The target is a thioesterase family protein from Atopococcus tabaci.

Target sequence: MTTTSTLTFTVKETETAQSVGSGGLPVLSTPHMIAYMEHTAWKAVENELDDVQTTVGTAVDIKHLTSTDVGKEVELTATLTASSEKTLTFHVEARADGRLIGEGTHQRAVITVDRFLESVK

Starting nanobody sequence: QVQLVESGGGLVQAGGSLRLSCAASGFTFSKSIMYWYRQAPGKEREWVAAIYRSGSLIEYADSVKGRFTISRDNAKNTVYLQMNSLKPEDTAVYYCYVDRYGDYWGQGTQVTVSA

Co-folded model of the target and the binder:
């Protein structure tokens, strides 16, 4: 069984390493490429969840392979590759101009929103 | 409010089959992820299977994969567990579970698999 989502993002100046403080260059930051990946995985299973549930990211194992300039479009694909009790594992890929710019695995946990938010108080 | 009532347990010989049912009420069943757990005597409760909202995303514990099939009927507010090729180590109380504003468990149904 394959659950897949593909979304496109345009790199913003606020998403650069310089802007988010993860480096000095005005190119897509690794943290924000990961944010694109998480968003895409989150949306891939949204329609399968209970209306009182969501997923939260619990692990990332990502390689950022090439730099991407502000204004470029990045295509994100998240594919569900494994799952277990309340845990979902995705393969995630980022591409710009057909070239792979990042890839890896991402894990998310299924949680009930109200109980989760109460537990962090 | 939330009620889960399991049925279909019993005594069966190894290699046999049973089908468990869990009738649900007090919540919007069609919008919920439904789970089966089991607890053998002296053991911790363990997860067996999950079926997501549409019924197309389904997961099994490794110990039951290929032998058990979870399904749901949203019109009847019922989740099922078809258990085939039963082994003595499948002997347990089987529980239906849902996580909606709290943990809700059924009373359980006993499955006993004799050698």
């Amino acid at each position: 069984m394959t659950t897949t989502s593909t979304l496109t993002f345009t790199v913003k100046e606020t998403e650069t390493a310089q802007s988010v403080g993860s480096g000095g260059l005005p190119v897509l930051s690794t943290p924000h490429m990961i944010a694109y990946m998480e968003h895409t995985a989150w949306k891939a299973v949204e329609n399968e969840l209970d209306d009182v549930q969501t997923t939260v990211g619990t692990a990332v194992d990502i390689k950022h392979l090439t730099s991407t300039d502000v204004g470029k479009e990045v295509e994100l694909t998240a594919t569900l590759t494994a799952s277990s009790e309340k845990t979902l594992t995705f393969h995630v890929e980022a591409r710009a101009d057909g070239r792979l710019i990042g890839e890896g695995t991402h894990q998310r946990a299924v949680i009930t929103v109200d109980r989760f938010l109460e537990s962090v108080k | 409010q939330v009620q889960l009532v399991e049925s279909g347990g019993g005594l069966v010989q190894a290699g046999g089959s049973l089908r468990l049912s869990c009738a649900a009420s007090g919540f919007t069943f069609s919008k919920s992820i439904m789970y089966w757990y089991r607890q053998a005597p002296g053991k911790e409760r363990e997860w067996v299977a999950a079926i997501y909202r549409s019924g197309s995303l389904i997961e099994y514990a490794d110990s039951v994969k290929g032998r058990f099939t979870i399904s749901r009927d949203n019109a009847k507010n019922t989740v099922y567990l078809q258990m085939n090729s039963l082994k003595p180590e499948d002997t347990a109380v089987y529980y239906c579970y849902v996580d909606r504003y709290g943990d809700y468990w059924g009373q359980g149904t006993q499955v006993t698999v004799s050698a």

All structures and mutation effects here are computed predictions, not measurements.

## Variant 1: CDR2 and CDR3

The starting nanobody has no reliable pose, so the contacts of its L57 and E59 (CDR2) and D99 and Y101 (CDR3) are unknown. Does L57V+E59D+D99N+Y101R retain, exceed or fall short of its predicted binding?

It falls short. With no dependable pose for the variant either, contacts cannot explain why. The starting sequence remains the working design.

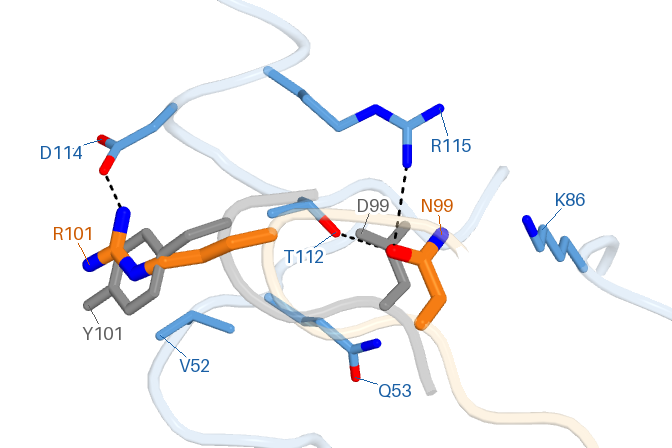
Binder mutations D99N+Y101R, with old side chains in gray, new ones in orange, and target residues including V52, T112 and R115 in blue. The close-ups each come from a single predicted structure, whose polar contacts are dashed; the description keeps to bonds found in a majority of the models.

## Variant 2: CDR1 and CDR2

Binder Y35, in CDR1, and L57 have no known partners. Does Y35L+L57D leave predicted binding intact?

No, it impairs it. The variant removes a ring and adds a charge, but its placement stays uncertain and neither change can be singled out. Both are dropped.

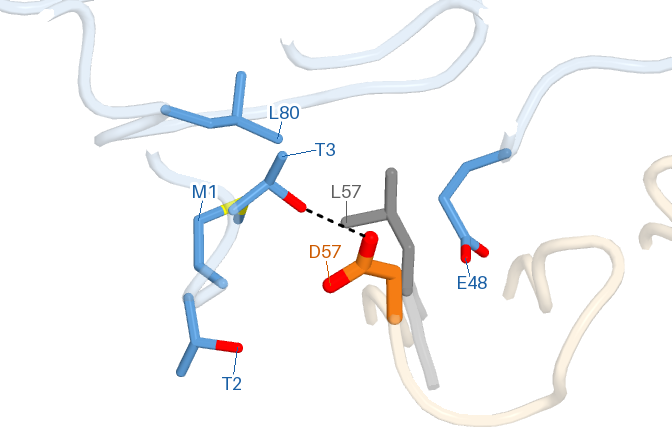
Binder mutation L57D with target T3, E48 and L80.

## Variant 3: CDR1

What binder S32 touches is also unknown. Would S32D be predicted to mature affinity?

No, modelled affinity erodes. There is still no trustworthy pose to show what the new carboxylate meets, and serine stays.

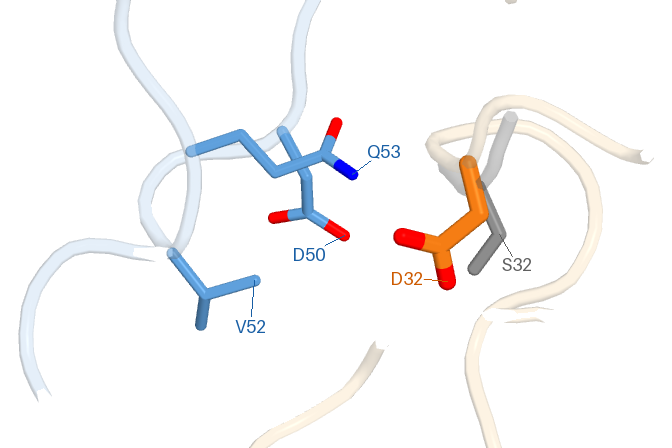
Binder mutation S32D with target D50, V52 and Q53.

## Variant 4: CDR2 and CDR3

Binder Y52 (CDR2) and D103 (CDR3) cannot be placed against the target. Does Y52I+D103P match, beat or trail the working design's predicted binding?

It trails and is discarded. Proline may constrain CDR3, but the pose remains unresolved and offers no explanation.

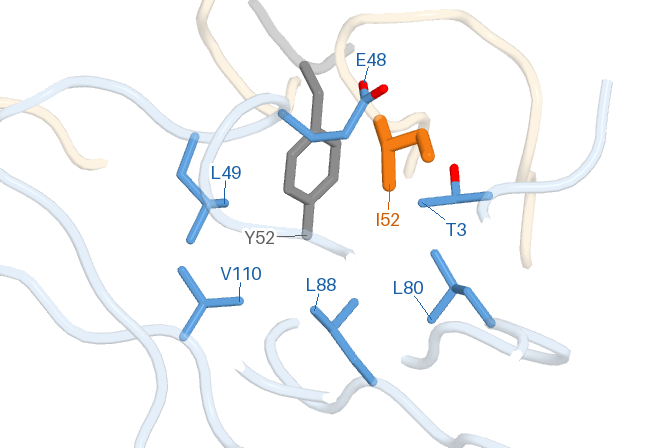
Binder mutation Y52I with target E48, L49 and V110.

## Variant 5: all three CDRs

Binder S32, R53, E59 and D99 likewise have no assignable contacts. Does S32T+R53K+E59D+D99Y leave predicted binding intact?

Yes, and it improves it, making this the working design. A credible pose emerges. In CDR2, binder K53 hydrogen-bonds to the backbone of target N47 and L49, lies against E48 and L49, and pairs its own backbone with that of E48. Binder Y99 rests on target V52, T112 and R115, binder D59 meets target S83, and binder T32 only grazes target D50.

Lysine's amine suits backbone carbonyls, and tyrosine offers a broad packing surface. Either may help, but the mutations arrive together and none can claim the gain alone.

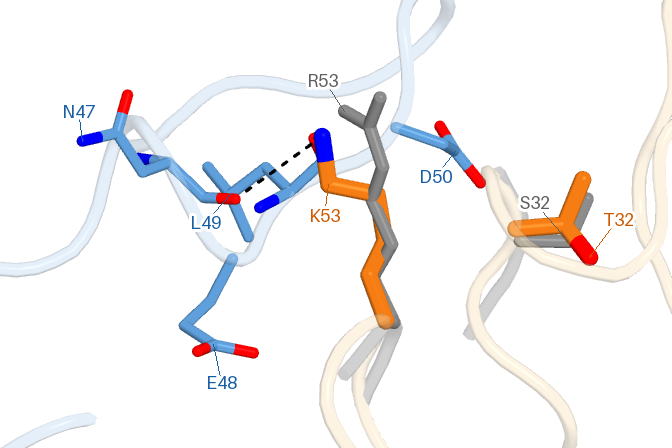
Binder mutations R53K+S32T with target N47, E48, L49 and D50.

## Variant 6: CDR3

Binder Y101 leans on target V52, and binder D103 forms a salt bridge with target R115. Would Y101S+D103E be expected to mature affinity?

No, predicted affinity drops sharply, and the pose becomes unreliable. Serine probably cannot cover the valine as a ring does, and glutamate's extra length may misplace the charge. Neither is kept.

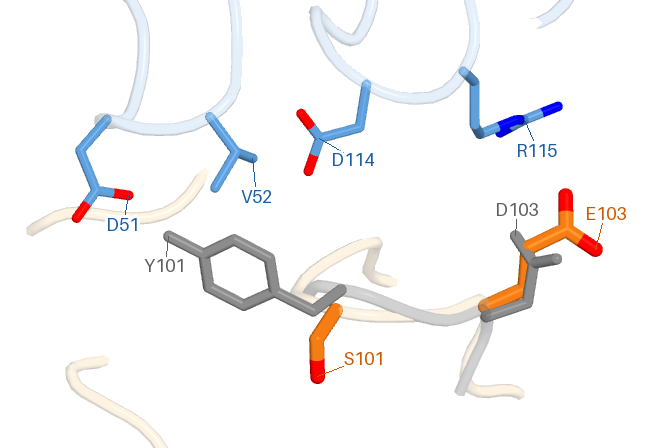
Binder mutations Y101S+D103E with target D51, V52, D114 and R115.

## Variant 7: CDR2

Binder Y52 lies against target E48 and L49, and binder L57 against target E48 and L80. Does Y52F+L57Y retain, exceed or fall short of the working design's modelled binding?

It falls far short and is rejected. No dependable pose remains, so the cause could be the missing hydroxyl at binder position 52, the added bulk at 57, or both.

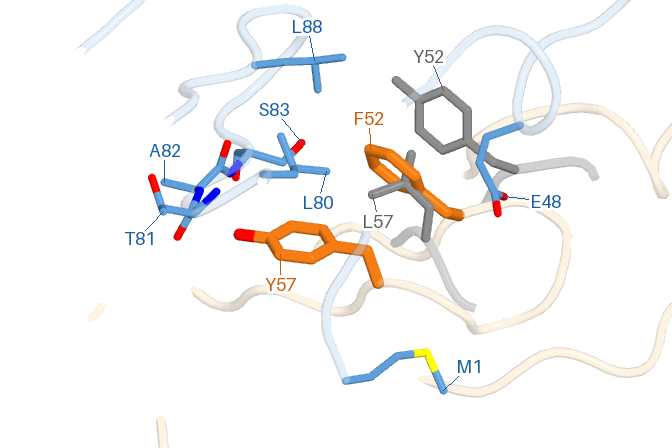
Binder mutations L57Y+Y52F with target E48, L80, S83 and L88.

## Variant 8: CDR1 and CDR2

Binder Y35 hydrogen-bonds to target Q53 and touches K86. Binder S54 hydrogen-bonds to target E48, which binder Y52 and L57 also contact. Does Y35K+Y52L+S54G+L57A leave predicted binding intact?

No, it severely impairs it, and the binder can no longer be placed with confidence. Shrinking three CDR2 side chains plausibly strips support from target E48, while the new lysine might repel target K86. The working design stands.

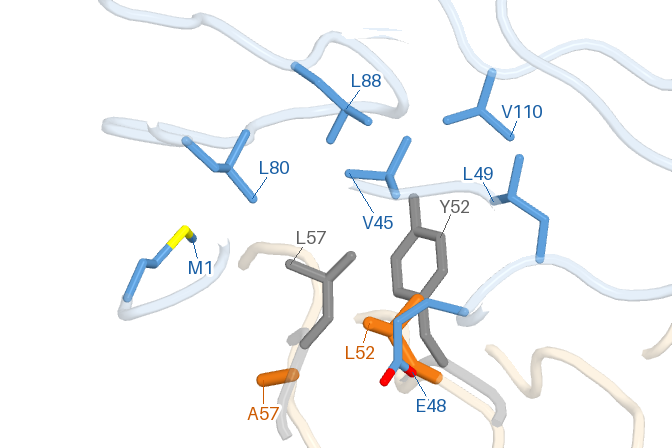
Binder mutations Y52L+L57A, laid onto the earlier design's pose, with target E48, L49, L80 and V110.

## Variant 9: CDR1

Binder I33 sits against target L49, and its backbone hydrogen-bonds to target D50. Would I33T count as affinity-maturing in the prediction?

Yes, modelled affinity rises greatly, and I33T joins the working design. T33 keeps the backbone bond and adds side-chain hydrogen bonds to target D50 and Q53. Elsewhere, the backbone of binder G55 now bonds to target E48, and binder framework residue D62 bonds to target S84 and E85.

A small hydroxyl-bearing side chain probably suits this polar patch better than isoleucine does, letting the wider interface settle.

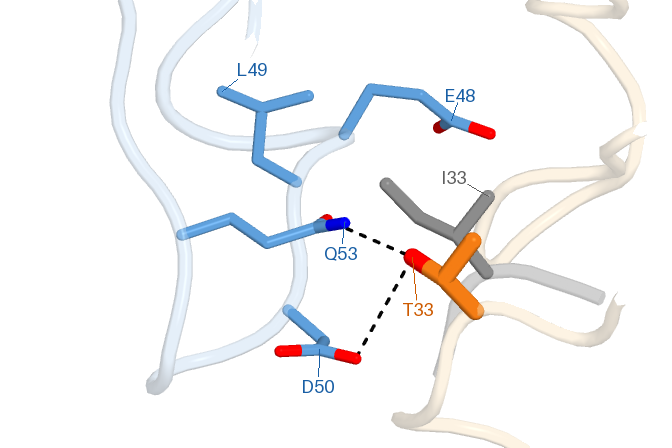
Binder mutation I33T with target L49, D50 and Q53.

## Variant 10: CDR2

Binder Y52 now contacts target E48, L49 and V110, while binder L57 touches target E48. Does Y52L+L57I match, beat or trail the working design's predicted binding?

It trails badly and is dropped. Binder I57 adds contact with target L80, but binder L52 loses target V110, and binder K53, S54 and G55 lose backbone bonds to target E48. The tyrosine may brace this loop, though the paired mutations leave that uncertain.

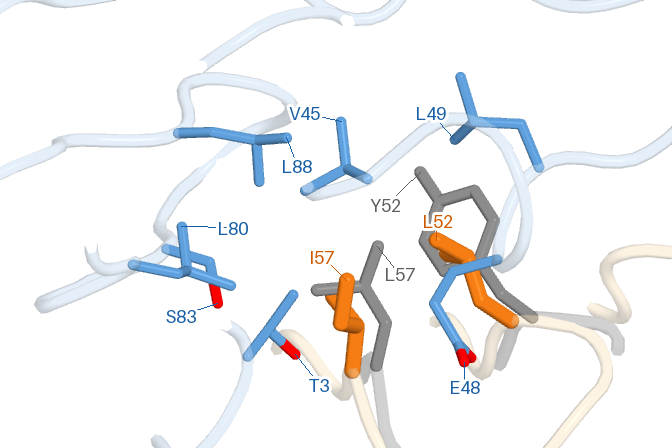
Binder mutations L57I+Y52L with target V45, E48, L49 and L80.

## Variant 11: CDR2

Binder L57 rests against target E48. Does L57Y alone leave predicted binding intact?

No, it greatly impairs it, so leucine stays. The tyrosine lies on target L88 instead, while target E48 loses its packing with binder Y52 and backbone bonds from binder K53 and S54. The bulky ring seems to shift the loop away from its partner.

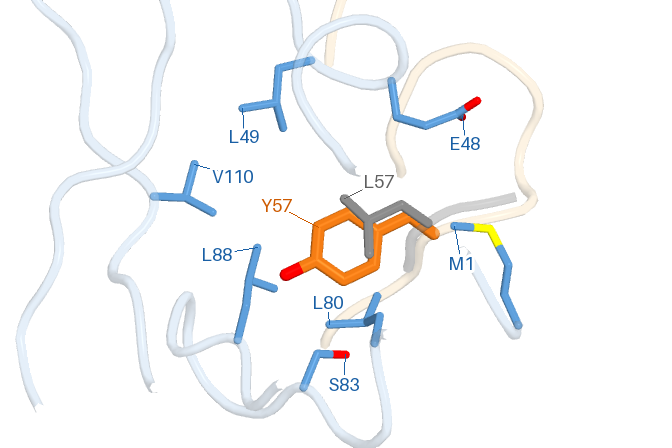
Binder mutation L57Y with target E48, L80 and L88.

## Variant 12: CDR2

Binder S54 hydrogen-bonds to target E48 through both backbone and hydroxyl. Would S54I be predicted to mature affinity?

No, modelled affinity erodes, and serine is retained. Isoleucine merely touches target E48, which also loses its contacts with binder Y52 and G55. The likely reason is that a hydrocarbon side chain cannot donate a hydrogen bond to the carboxylate.

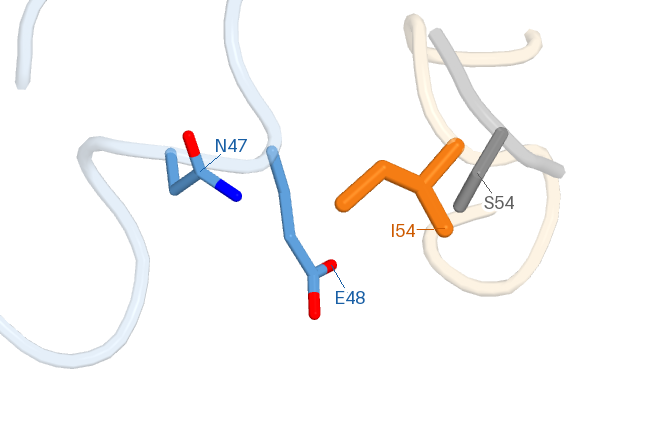
Binder mutation S54I with target N47 and E48.

## Variant 13: CDR3

Binder Y99 spans target V52, T112, D114 and R115, hydrogen-bonding to D114. Does Y99D retain, exceed or fall short of the working design's predicted binding?

It falls far short, and the reversion is discarded. Aspartate bonds to target T112 and forms a salt bridge with R115, but gives up V52 and D114. Binder Y35 gains contact with target K86, while CDR2 loses backbone bonds to target E48. A new charge pair apparently cannot replace the ring's reach and packing.

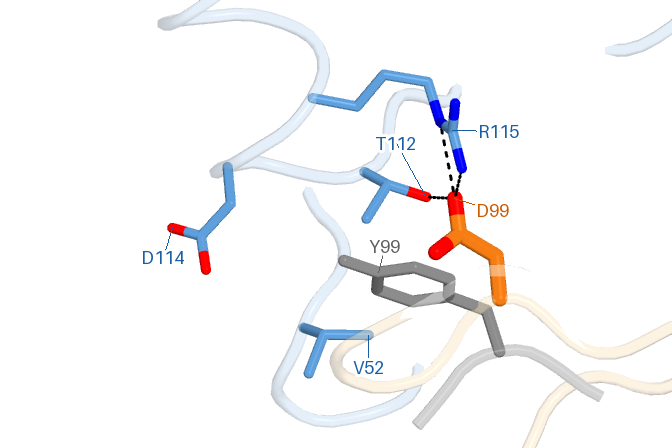
Binder mutation Y99D with target V52, T112, D114 and R115.

## Variant 14: CDR1 and CDR2

Binder Y35 hydrogen-bonds to target Q53, and binder L57 touches target E48. Does Y35T+L57I leave predicted binding intact?

Yes, and it improves it, so both mutations enter the working design. Binder T35 has no consistent partner, but binder I57 nestles against target V45, E48 and L80. In the framework, binder W47 gains contact with target K86, and binder Y60 pairs backbones with target E85.

Isoleucine may fit the hydrophobic patch better, and the smaller threonine may let the framework approach. Neither is isolated, but L57I's presence here suggests that Y52L was the liability in variant 10.

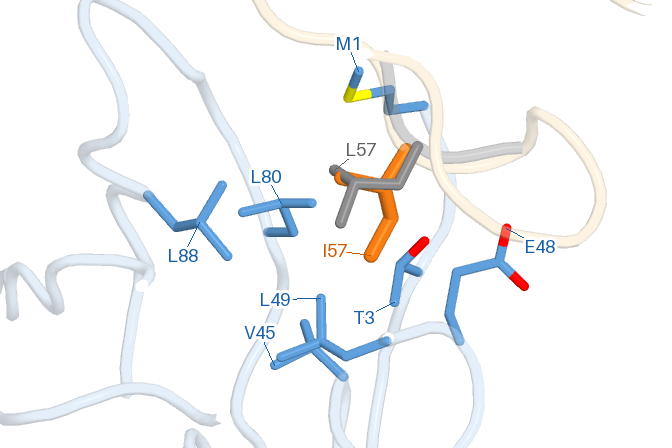
Binder mutation L57I with target V45, E48 and L80.

## Variant 15: CDR2 and CDR3

Binder S54 bonds to target E48, while binder Y99 covers target V52, T112, D114 and R115. Would S54Q+Y99S be expected to mature affinity?

No, predicted affinity falls steeply, and neither mutation is kept. Binder Q54 finds no stable partner, binder S99 only hydrogen-bonds to target T112, and other CDR2 contacts with target E48 disappear. As with the earlier single mutations, position 54 seems to need a compact donor and position 99 a large ring.

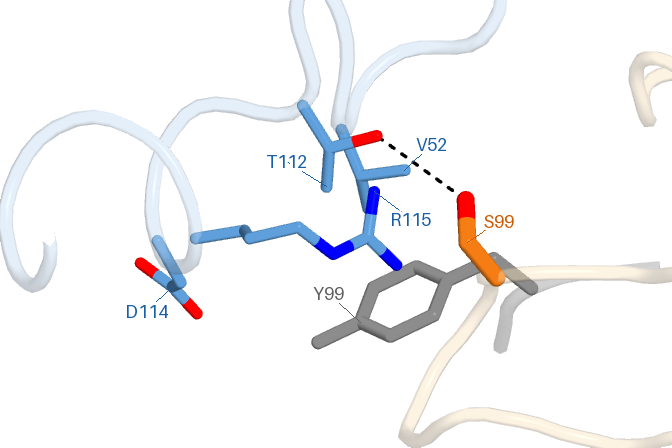
Binder mutation Y99S with target V52, T112, D114 and R115.

## Variant 16: CDR2 and CDR3

Binder K53 hydrogen-bonds to target N47, E48 and L49, and binder D103 pairs with target R115. Does K53W+D103R match, beat or trail the working design's modelled binding?

It trails by a wide margin and is rejected. The pose is too uncertain to read, but losing lysine's amine and putting a positive charge beside target R115 could both contribute.

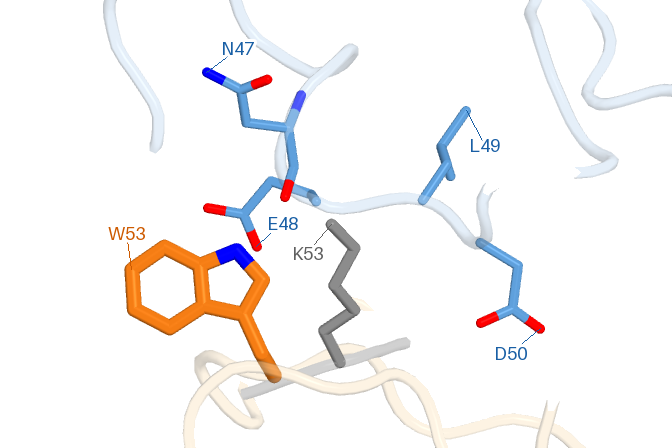
Binder mutation K53W with target N47, E48, L49 and D50.

## Variant 17: CDR2

The side chain of binder K53 bonds to the backbone of target N47 and L49, where a helix ends. Does K53Y leave predicted binding intact?

No, it strongly impairs it, and lysine stays. Tyrosine lies along target N47 through D50 without hydrogen-bonding. Binder T33 gains a bond to target D50, but binder S54 and G55 lose their backbone bonds to target E48. Lysine probably caps exposed carbonyls at the helix end, a role that packing cannot fill.

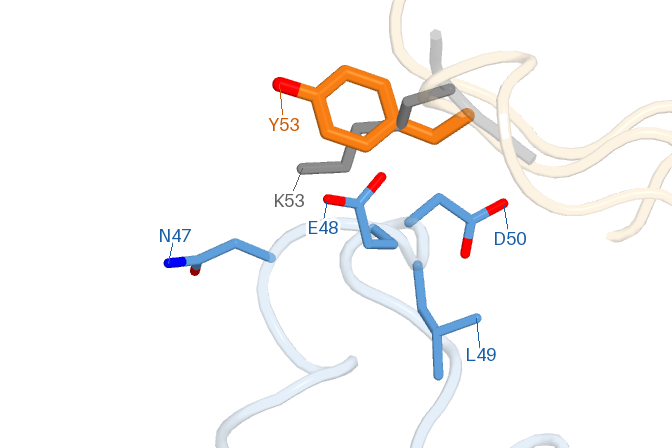
Binder mutation K53Y with target N47, E48, L49 and D50.

## Variant 18: CDR2

Binder S56 hydrogen-bonds to target E48 with its backbone and side chain. Would S56N count as affinity-maturing in the prediction?

No, modelled affinity declines, and the mutation is dropped. Asparagine only brushes target M1, T3 and E48. Although polar, it is probably too long to reproduce serine's bonding geometry.

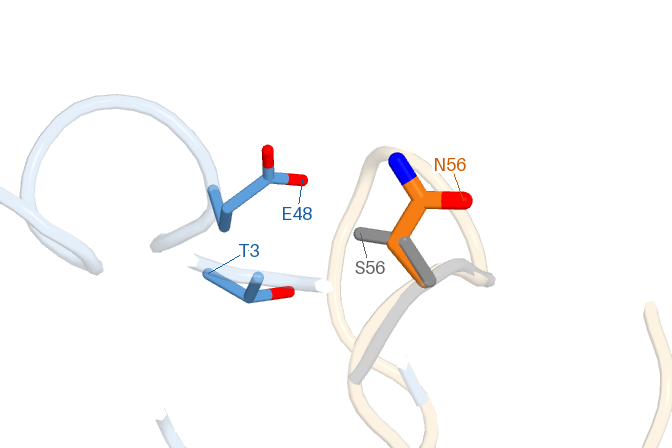
Binder mutation S56N with target T3 and E48.

## Variant 19: all three CDRs

Binder T33 bonds to target D50 and Q53, the backbone of binder I58 to target S83, and binder D59 to the backbone of target S84, E85 and K86. Binder R100 forms salt bridges with target D50 and D51. Does T33S+I58E+D59N+R100M retain, exceed or fall short of the working design's predicted binding?

It falls far short and is discarded. Binder S33 bonds to target D50 but loses Q53, and binder E58 scarcely reaches target S83. Binder N59 bonds only to target S83 and S84, and binder M100 has no lasting contact. Losing the charges at 59 and 100 may be costly, but the effects cannot be separated.

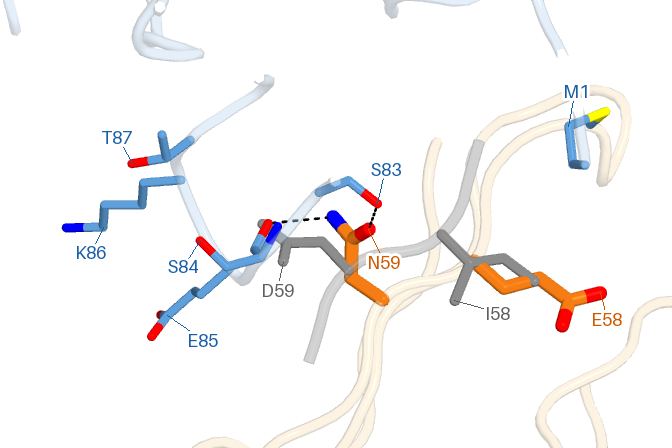
Binder mutations D59N+I58E with target S83, S84, E85 and K86.

## What the predictions favor

The best design overall is variant 14, which carries S32T+I33T+Y35T+R53K+L57I+E59D+D99Y. It has a confidently modelled interface and far better predicted binding than the start.

Final sequence: QVQLVESGGGLVQAGGSLRLSCAASGFTFSKTTMTWYRQAPGKEREWVAAIYKSGSIIDYADSVKGRFTISRDNAKNTVYLQMNSLKPEDTAVYYCYVYRYGDYWGQGTQVTVSA

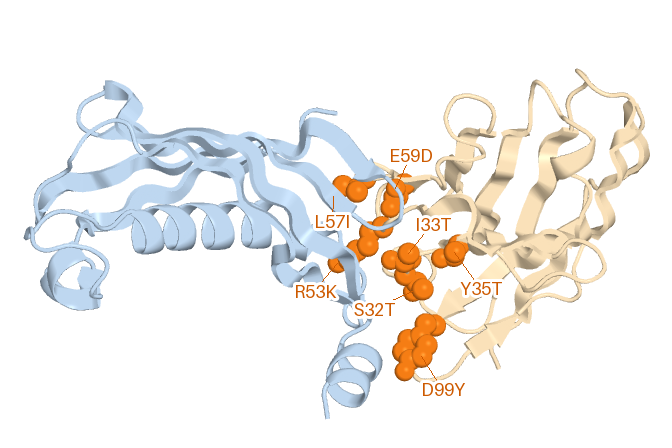
The whole final complex, with the target pale blue, the binder pale orange and side chains that differ from the start as orange spheres.

The predictions favor a CDR2 that surrounds target E48 with hydrogen bonds. On the binder, that means lysine at 53 for the helix end, small serines at 54 and 56, and the backbone of G55. Flanking them, binder Y52 reaches target L49 and V110, and an aliphatic residue at 57 meets target V45 and L80.

In CDR1, they favor threonine at 33 beside target D50 and Q53, while tyrosine at 35 appears dispensable. In CDR3, they favor rings at 99 and 101 over target V52, along with complementary charges: binder R100 for target D50 and D51, and binder D103 for target R115. Binder D59 and nearby framework residues hold target S83 through K86. Support for binder positions 59, 100, 101 and 103 is less direct, since they change only alongside others.

The changes to avoid are rings at 53 or 57, larger side chains at 54 or 56, small ones at 99, and probably replacement of Y52. Above all, the predictions disfavor loosening the hydrogen bonds around target E48, even when a mutation adds a contact elsewhere.